# Substitutions in a nanobody designed against a DUF218 protein

The starting design was a 113-residue nanobody (VHH) modelled against a mostly helical surface of a DUF218 domain-containing protein from Candidatus Niyogibacteria. Every structure and binding outcome here came from computation rather than experiment.

Target sequence, possibly a single domain of the protein: MKSSEAVAVLGGSLVKKDGKWRTTNFDEGDNFGVQGDRIRVIAASLLYKKKKTKIIALGGRGQLENIPDSPPVSEIIKDELVELGVNTEDVFCEKKSGNTFRQLVELGKIVNKEKLKKVVLITNEWHFPRVRAMLEYNPVLTKQFFGCKILFTNAESILLKYDSEKWRKVIEVAHESDAMKKRIARESAGVKQIKEGTYNYGN

Starting nanobody: DVQLQASGGGSVQAGGSLRLSCVASQNIDIFYLMGWYRQVPGSQRERVALITRTLTIYAGSVEGRFTISRDNAKNSIYLQMNNLKPEDSAVYYCRALSLKDYWGQGTQVTVSS

Predicted starting complex, target first:
């Protein structure tokens, strides 16, 4: 793939069910609320079917690094994309990052190394306020992406556009849930901290 | 505390239009979700249209006929209802979600054949 454009999928979390690791559904949240990063993968596959592009799957082991058999999130994202019909050679896995900020730093390195001019960035709607705040207020990230247009693309919009009959109710139920309320509260606190300069970006 | 005031209901012939309004007593940018729900006596309250900061989501039965919109300057959401059908007759409620779950009082919509 020799384009100046790529699709980037921010990694979330994993669950292990029946001996198999996979991305999470909305009802597979954690102590901080809703998850639902499976739809990021589905959205990327739907865009790929419309126009084949290079896909950058982002995320290492993160919180799971102390669990012996846990894989990098990006490898599971790639596996799921391939199951959905994406050619394996079109997916690059970034495996070093342990959190959202580090995923964006690693994406910025790829953007600059590959001279990308445009990135379609996919994550959940609930996640984007904090992602946007990082890109706007963190000097490392603003510098890394200066010459690259980021198209913020929430996965829910893609699913509602191309597969609404299947996904409308799932998205509605998720957005009305107490788990979403809890997640939004946590994400909003993070956005406030980023804007005030008190956010702990981690290592 | 936030108060939601719903208005704009009424009686109309099938094929007609109505516009519902819901005005919040405070700035609505604190809500991650607002929406319209409706209820017919003896039935569960059902979703009609939802709006987030980035999404609009419609029930299948109203898609293409109803439009939800948001005006932050007026602390309001609206529901434009076109090509109304008798089965759209219900009490319509607005809702807003943040850390708390707020509901407005209903406004009656009656569509006659």
């Amino acid at each position: 793939m020799k384009s100046s454009e790529a699709v980037a999928v921010l990694g979330g979390s994993l669950v292990k069910k029946d001996g198999k690791w996979r991305t999470t559904n909305f009802d597979e949240g954690d102590n901080f609320g809703v998850q639902g990063d499976r739809i990021r993968v589905i959205a990327a596959s739907l865009l790929y079917k419309k126009k084949k592009t290079k896909i950058i799957a982002l995320g290492g082991r993160g919180q799971l690094e102390n669990i012996p058999d846990s894989p990098p999130v990006s490898e599971i994202i790639k596996d799921e994309l391939v199951e959905l019909g994406v050619n394996t050679e079109d997916v690059f896995c970034e495996k070093k990052s342990g959190n959202t900020f580090r995923q964006l730093v690693e994406l910025g390195k790829i953007v600059n190394k590959e001279k990308l001019k445009k990135v379609v960035l996919i994550t959940n709607e609930w996640h984007f306020p904090r992602v946007r705040a990082m890109l706007e207020y963190n000097p490392v990230l603003t510098k890394q992406f200066f010459g690259c247009k980021i198209l913020f693309t929430n996965a829910e919009s893609i699913l509602l556009k191309y597969d609404s009959e299947k996904w409308r109710k799932v998205i509605e139920v998720a957005h009305e849930s107490d788990a979403m309320k809890k997640r939004i509260a946590r994400e909003s606190a993070g956005v406030k901290q980023i804007k005030e300069g008190t956010y702990n970006y981690g290592n | 505390d936030v108060q939601l005031q719903a208005s704009g209901g009424g009686s109309v012939q099938a094929g007609g239009s109505l516009r519902l309004s819901c005005v919040a007593s405070q700035n609505i940018d604190i809500f991650y979700l607002m929406g319209w729900y409706r209820q017919v006596p003896g039935s569960q309250r059902e979703r009609v249209a939802l709006i987030t900061r980035t999404l609009t989501i419609y029930a299948g039965s109203v898609e293409g006929r109803f439009t939800i919109s948001r005006d932050n300057a007026k602390n309001s959401i609206y529901l434009q209802m076109n090509n109304l059908k008798p089965e759209d007759s219900a009490v319509y409620y607005c809702r807003a979600l943040s850390l708390k779950d707020y509901w407005g009082q209903g406004t009656q919509v009656t569509v006659s054949s």

Residues are numbered sequentially along each chain, without an antibody numbering scheme. In the binder's CDR1, Tyr32 lay against target Met180, Lys181 and Ile184, and Leu33 against target His175. Binder Arg47, in the framework, formed salt bridges with target Glu172 and Glu176. The latter glutamate also paired with the binder's CDR3 residue Arg95 and accepted a hydrogen bond from framework Tyr37.

In the binder's CDR2, Thr52 and Thr54 hydrogen-bonded to target Glu125, while Leu50, Leu55 and Ile57 supplied nonpolar packing. Target Arg168 met the backbone of binder Tyr58 and the carboxylate of binder Glu63.

## 1. Mutant R53S

The CDR2 substitution R53S was predicted to diminish binding sharply relative to the starting design. Binder Arg53 had only grazed target Glu125, yet with serine the nanobody could not be placed reliably. Losing a long, positive side chain near a glutamate may have mattered, but so slight a contact does not explain so large an effect.

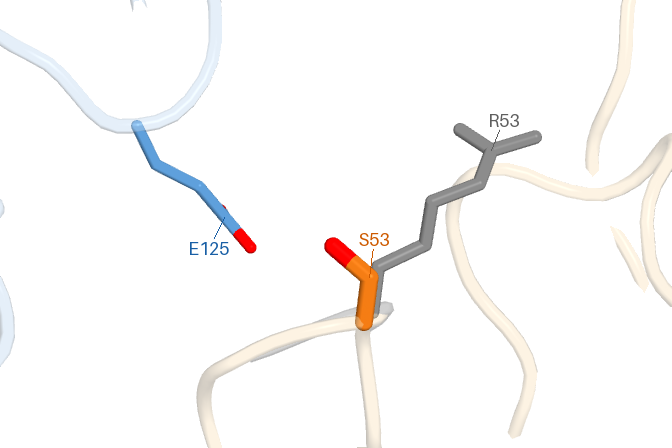
R53S beside target Glu125, with the old side chain in gray, the new one in orange and the target in blue. Each close-up shows one of several predicted models, with close polar atoms joined by dashes; the description keeps to bonds found in a majority of the models.

## 2. Mutant Y32V, Y58W, L97F

Combining Y32V, Y58W and L97F, one in each CDR, gave a far lower predicted affinity than the start. No dependable binding orientation emerged. Binder Tyr58 had bonded to target Arg168 through its backbone, and binder Leu97 had only brushed target His175 and Glu176. Valine probably could not cover target Met180, Lys181 and Ile184 as the Tyr32 ring had, although the other substitutions may have contributed.

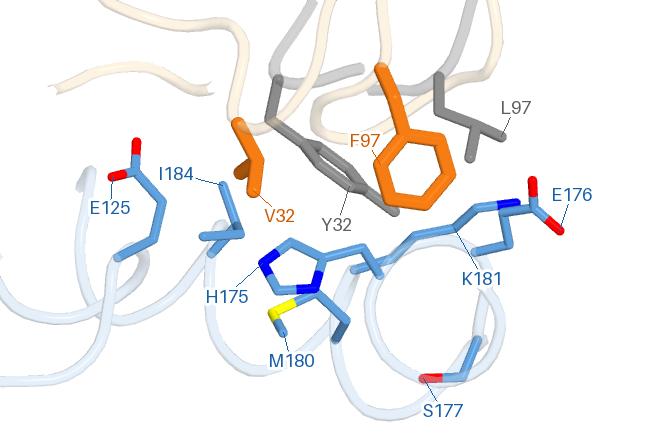
Y32V and L97F with target residues including His175, Glu176, Met180, Lys181 and Ile184.

## 3. Mutant L33N, L50R

The mutant carrying L33N and L50R was expected to be a much weaker binder than the start. Binder Leu33 and Leu50 had rested against target His175 and Glu172, respectively, and their polar replacements left the complex poorly defined. Arginine beside a glutamate can look attractive, but Glu172 already had a partner in binder Arg47. Lost nonpolar packing at either position could have been responsible.

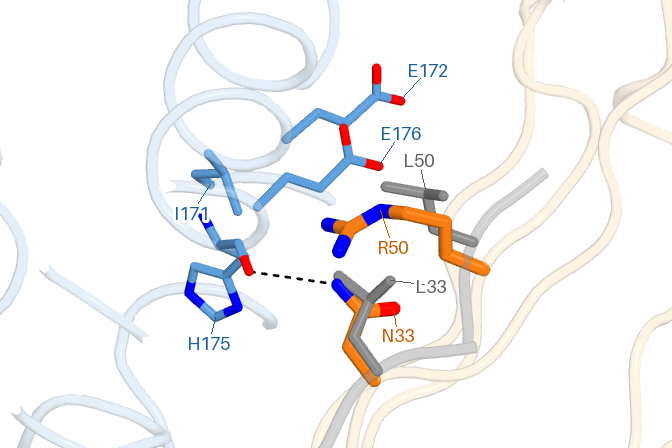
L50R and L33N with target Ile171, Glu172, His175 and Glu176.

## 4. Mutant L33N, L55N

Pairing L33N with L55N lowered predicted affinity greatly. Binder Leu33 had contacted target His175, and binder Leu55 had spanned target Glu125, Glu156 and Ser157. The mutant had no convincing fit. Asparagine is close to leucine in size, but its amide is costly to bury without hydrogen-bond partners, a plausible problem at either site.

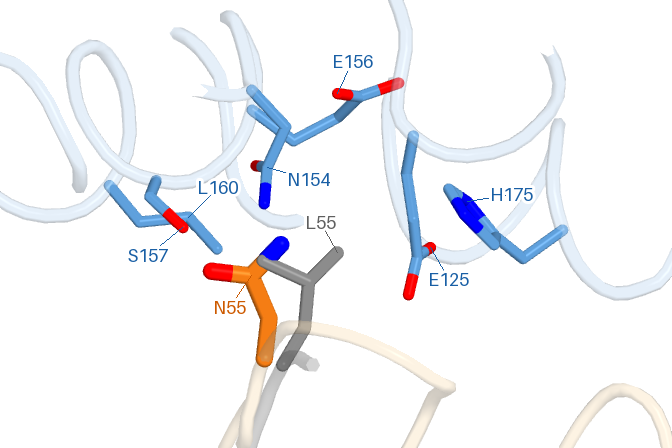
L55N, overlaid on the earlier design's pose, with target residues including Glu125, Glu156, Ser157 and Leu160.

## 5. Mutant R95Y

On its own, R95Y in CDR3 was predicted to diminish binding severely. Binder Arg95 had formed a salt bridge with target Glu176, which neutral tyrosine cannot reproduce, and the nanobody's placement became uncertain. This suggested that the positive charge was important even with binder Arg47 serving the same glutamate.

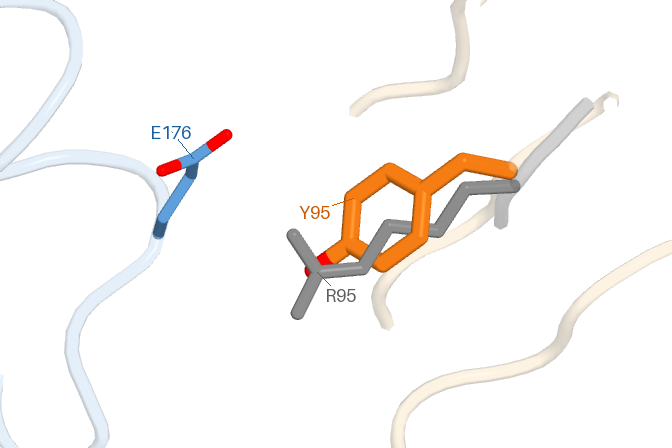
R95Y, overlaid on the earlier design's pose, beside target Glu176.

## 6. Mutant L33S, Y58M, L99W

With L33S, Y58M and L99W, predicted affinity was far lower than at the start. The modelled complex was too uncertain to show new contacts. Serine removed the binder leucine that had met target His175, while tryptophan added bulk where binder Leu99 had skimmed target Lys181 and Ala185. Methionine could in principle keep the backbone bond to target Arg168, but the three effects could not be separated.

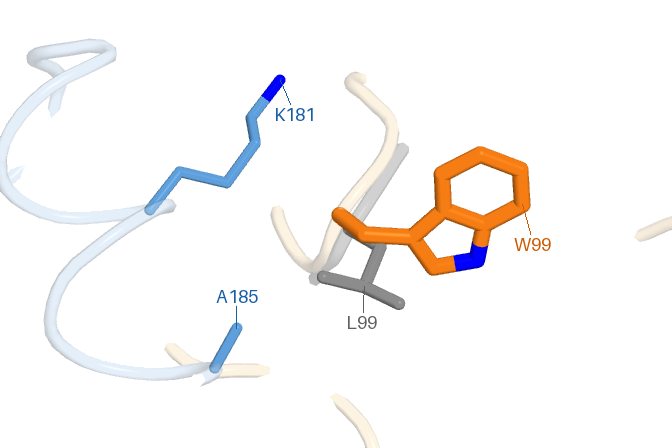
L99W, overlaid on the earlier design's pose, with target Lys181 and Ala185.

## 7. Mutant Y32A, T52L, L97V

Y32A, T52L and L97V together were expected to make a much weaker binder. Alanine removed the ring that had covered target Met180, Lys181 and Ile184, and leucine lacked the hydroxyl of binder Thr52, a hydrogen-bond partner of target Glu125. Valine shortened a CDR3 side chain at the margin of the interface. No clear binding mode remained, and the starting design stayed the running best.

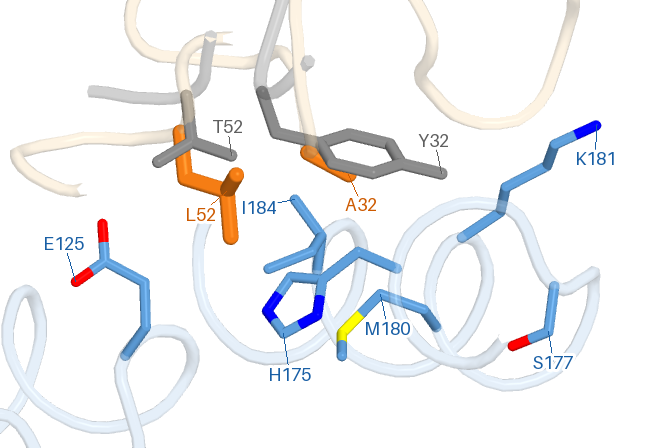
Y32A and T52L with target residues including Glu125, His175, Met180, Lys181 and Ile184.

## 8. Mutant I30D, R53L, T54Y

The combination of I30D, R53L and T54Y was predicted to boost binding, and it became the running best. Binder position 30, in CDR1, had no persistent target contact before or after. In CDR2, Leu53 lay against target Glu125 and made a backbone hydrogen bond to it, where arginine had hardly touched. Binder Tyr54 kept its own backbone bond and packing with Glu125, but lost threonine's side-chain bonds to target Glu125 and Asn154.

Elsewhere, binder Tyr32 gained a hydrogen bond to the backbone of target His175, and binder Thr52 settled against that histidine. Read alongside R53S, this suggested that position 53 needed side-chain bulk more than charge, although no single substitution could be credited.

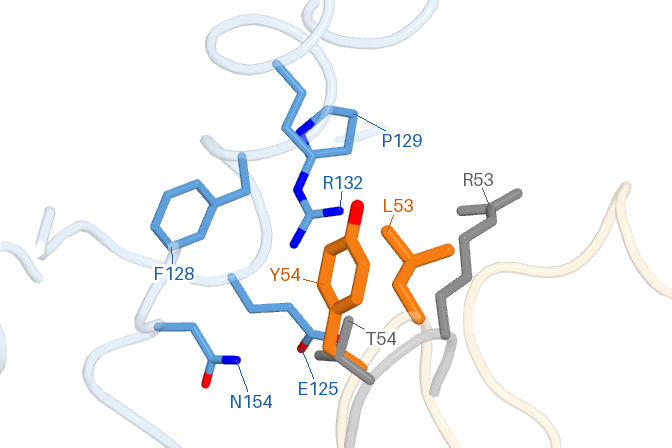
T54Y and R53L with target Glu125, Phe128, Pro129, Arg132 and Asn154.

## 9. Mutant S98G

Adding S98G in CDR3 gave a higher predicted affinity, and the substitution was carried forward. Serine and glycine alike only grazed target Lys181, but binder Tyr32 gained a hydrogen bond to that lysine's backbone. Glycine allows backbone angles that other residues disfavor, so it may have helped indirectly by letting the loops adjust.

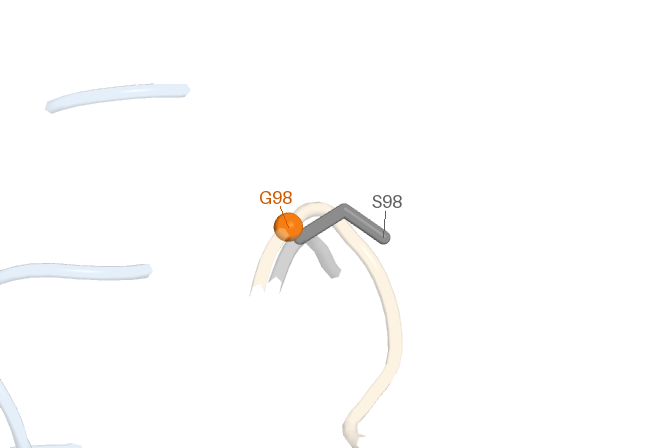
S98G in the binder, with no target residue near enough to be drawn.

## 10. Mutant L33T, L97N

L33T with L97N was predicted to diminish binding greatly compared with the running best, mutant 9. There, binder Leu33 lay against target His175, and binder Leu97 had come to rest on target Glu176. With polar residues at both positions, no trustworthy arrangement was found. The leucines may have offered packing and shielded nearby salt bridges from water.

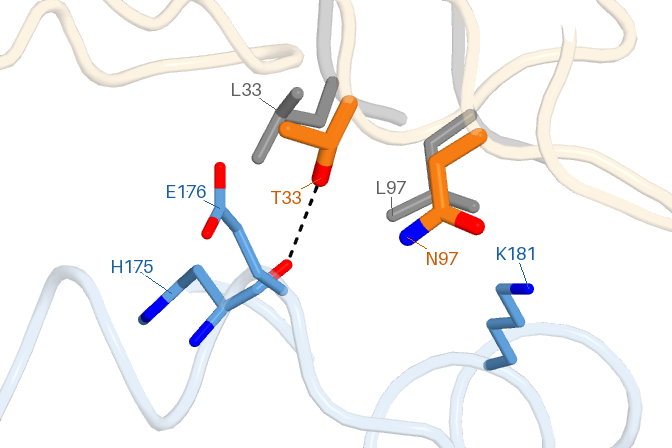
L97N and L33T with target His175, Glu176 and Lys181.

## 11. Mutant Y32T

The single substitution Y32T left predicted affinity far below that of the running best. Binder Tyr32 had combined packing against target Met180, Lys181 and Ile184 with hydrogen bonds to the backbones of target His175 and Lys181. The threonine mutant could not be positioned with confidence. A hydroxyl alone was apparently insufficient without the reach and surface of the ring.

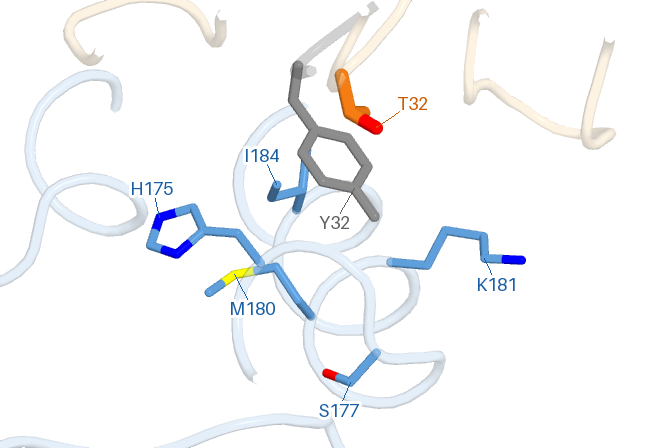
Y32T with target His175, Ser177, Met180, Lys181 and Ile184.

## 12. Mutant Y32S, L55N

A nanobody bearing Y32S and L55N was expected to be a far weaker binder than the running best. It lacked both the Tyr32 ring and the Leu55 side chain, which by then reached target Leu160 as well as Glu125, Glu156 and Ser157. Its binding mode was unresolved. The result agreed with Y32T but did not isolate the cost of L55N.

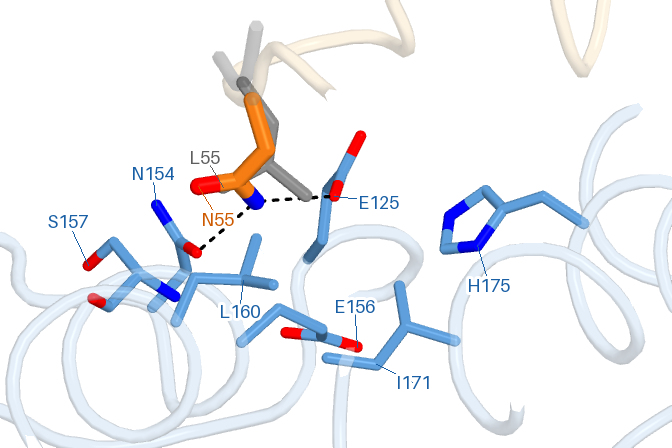
L55N with target residues including Glu125, Glu156, Ser157 and Leu160.

## 13. Mutant M34L, Y58E

Introducing M34L and Y58E was predicted to boost binding, and both joined the running best. Binder position 34, in CDR1, made no lasting target contact in either form, and binder Glu58 kept the backbone hydrogen bond to target Arg168. Binder Tyr32 lost its bond to the backbone of target His175, and binder Glu63 lost its salt bridge with Arg168. A new negative charge near that arginine, or better packing within the nanobody, might have helped, but the contacts did not explain the gain.

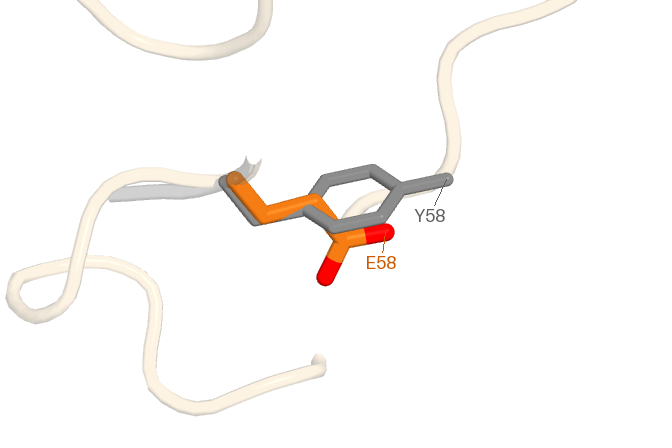
Y58E in the binder, with no target residue near enough to be drawn.

## 14. Mutant L33S

Made alone in mutant 13, L33S lowered predicted affinity steeply. Binder Ser33 hydrogen-bonded to target His175 in place of leucine's packing, and the nanobody shifted. Binder Tyr32 left target Met180 and Lys181 for target Glu125 and Trp126. Leucine therefore seemed to hold CDR1 in position better than a hydrogen bond could, consistent with the earlier mutants carrying asparagine, serine or threonine here.

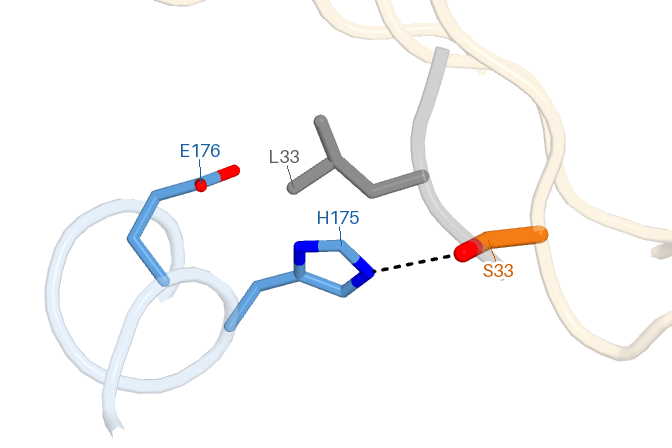
L33S with target His175 and Glu176.

## 15. Mutant L55I, A59V

The CDR2 pair L55I and A59V was expected to give a weaker binder than the running best and was not kept. Binder Ile55 still met target Glu125 and Glu156 but no longer Ser157 or Leu160, and binder Val59 lost alanine's faint contact with target Arg168. New packing of binder Tyr54 against target Asn154, and binder Leu99 against target Ala185, did not compensate. Isoleucine branches nearer the backbone than leucine and may have fitted less well, though A59V could have shared the cost.

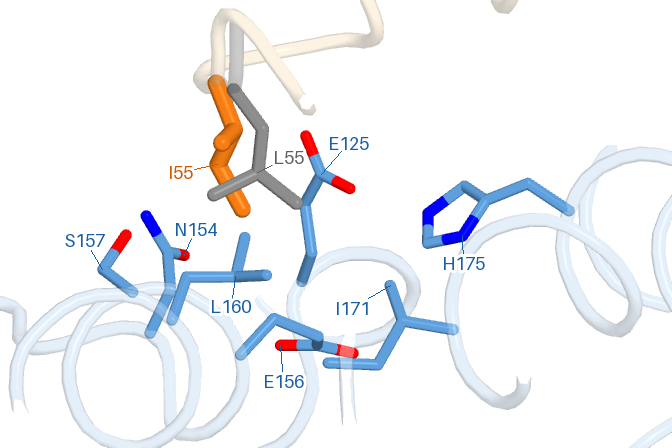
L55I with target residues including Glu125, Asn154, Glu156, Ser157 and Leu160.

## The final design and what the target favors

The overall best was mutant 13, which carried I30D, M34L, R53L, T54Y, Y58E and S98G. Its interface was confidently modelled, and its predicted affinity was far higher than that of the start.

Final nanobody: DVQLQASGGGSVQAGGSLRLSCVASQNIDDFYLLGWYRQVPGSQRERVALITLYLTIEAGSVEGRFTISRDNAKNSIYLQMNNLKPEDSAVYYCRALGLKDYWGQGTQVTVSS

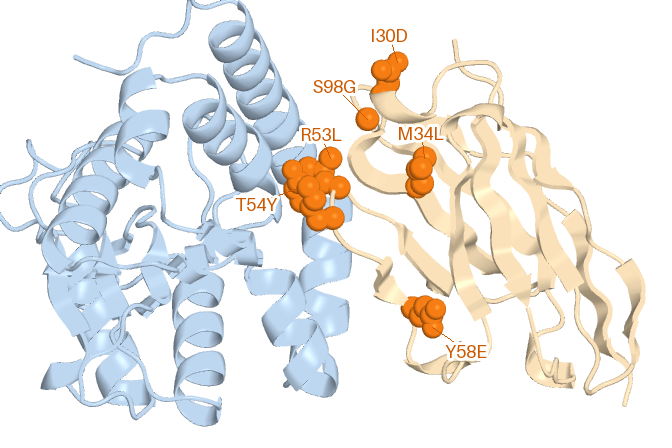
The final complex, with the target in pale blue, the binder in pale orange and side chains that differ from the start as orange spheres.

The predictions favor a binder with tyrosine at position 32, covering target Met180, Lys181 and Ile184, leucine at 33 against target His175, and arginine at 95 paired with target Glu176. Single substitutions supported each of these. Binder Tyr37, Arg47 and Ile57 also lined the interface but were never varied.

Evidence from combined substitutions was less direct. Around target Glu125, it favors binder Thr52 as a hydrogen-bond partner, with Leu53 and Tyr54 offering backbone bonds and bulk, the tyrosine also reaching target Phe128, Pro129 and Arg132. It likewise favors keeping leucine at binder positions 50, 55 and 97.

Gains came with changes at positions that touched the target lightly, not at all, or through backbone bonds that survived substitution, including glycine at 98 and glutamate at 58. The predictions argue against shrinking binder Tyr32, placing serine at 53, removing the charge at 95, or exchanging interface leucines for polar residues, even where the facing target residue is itself polar.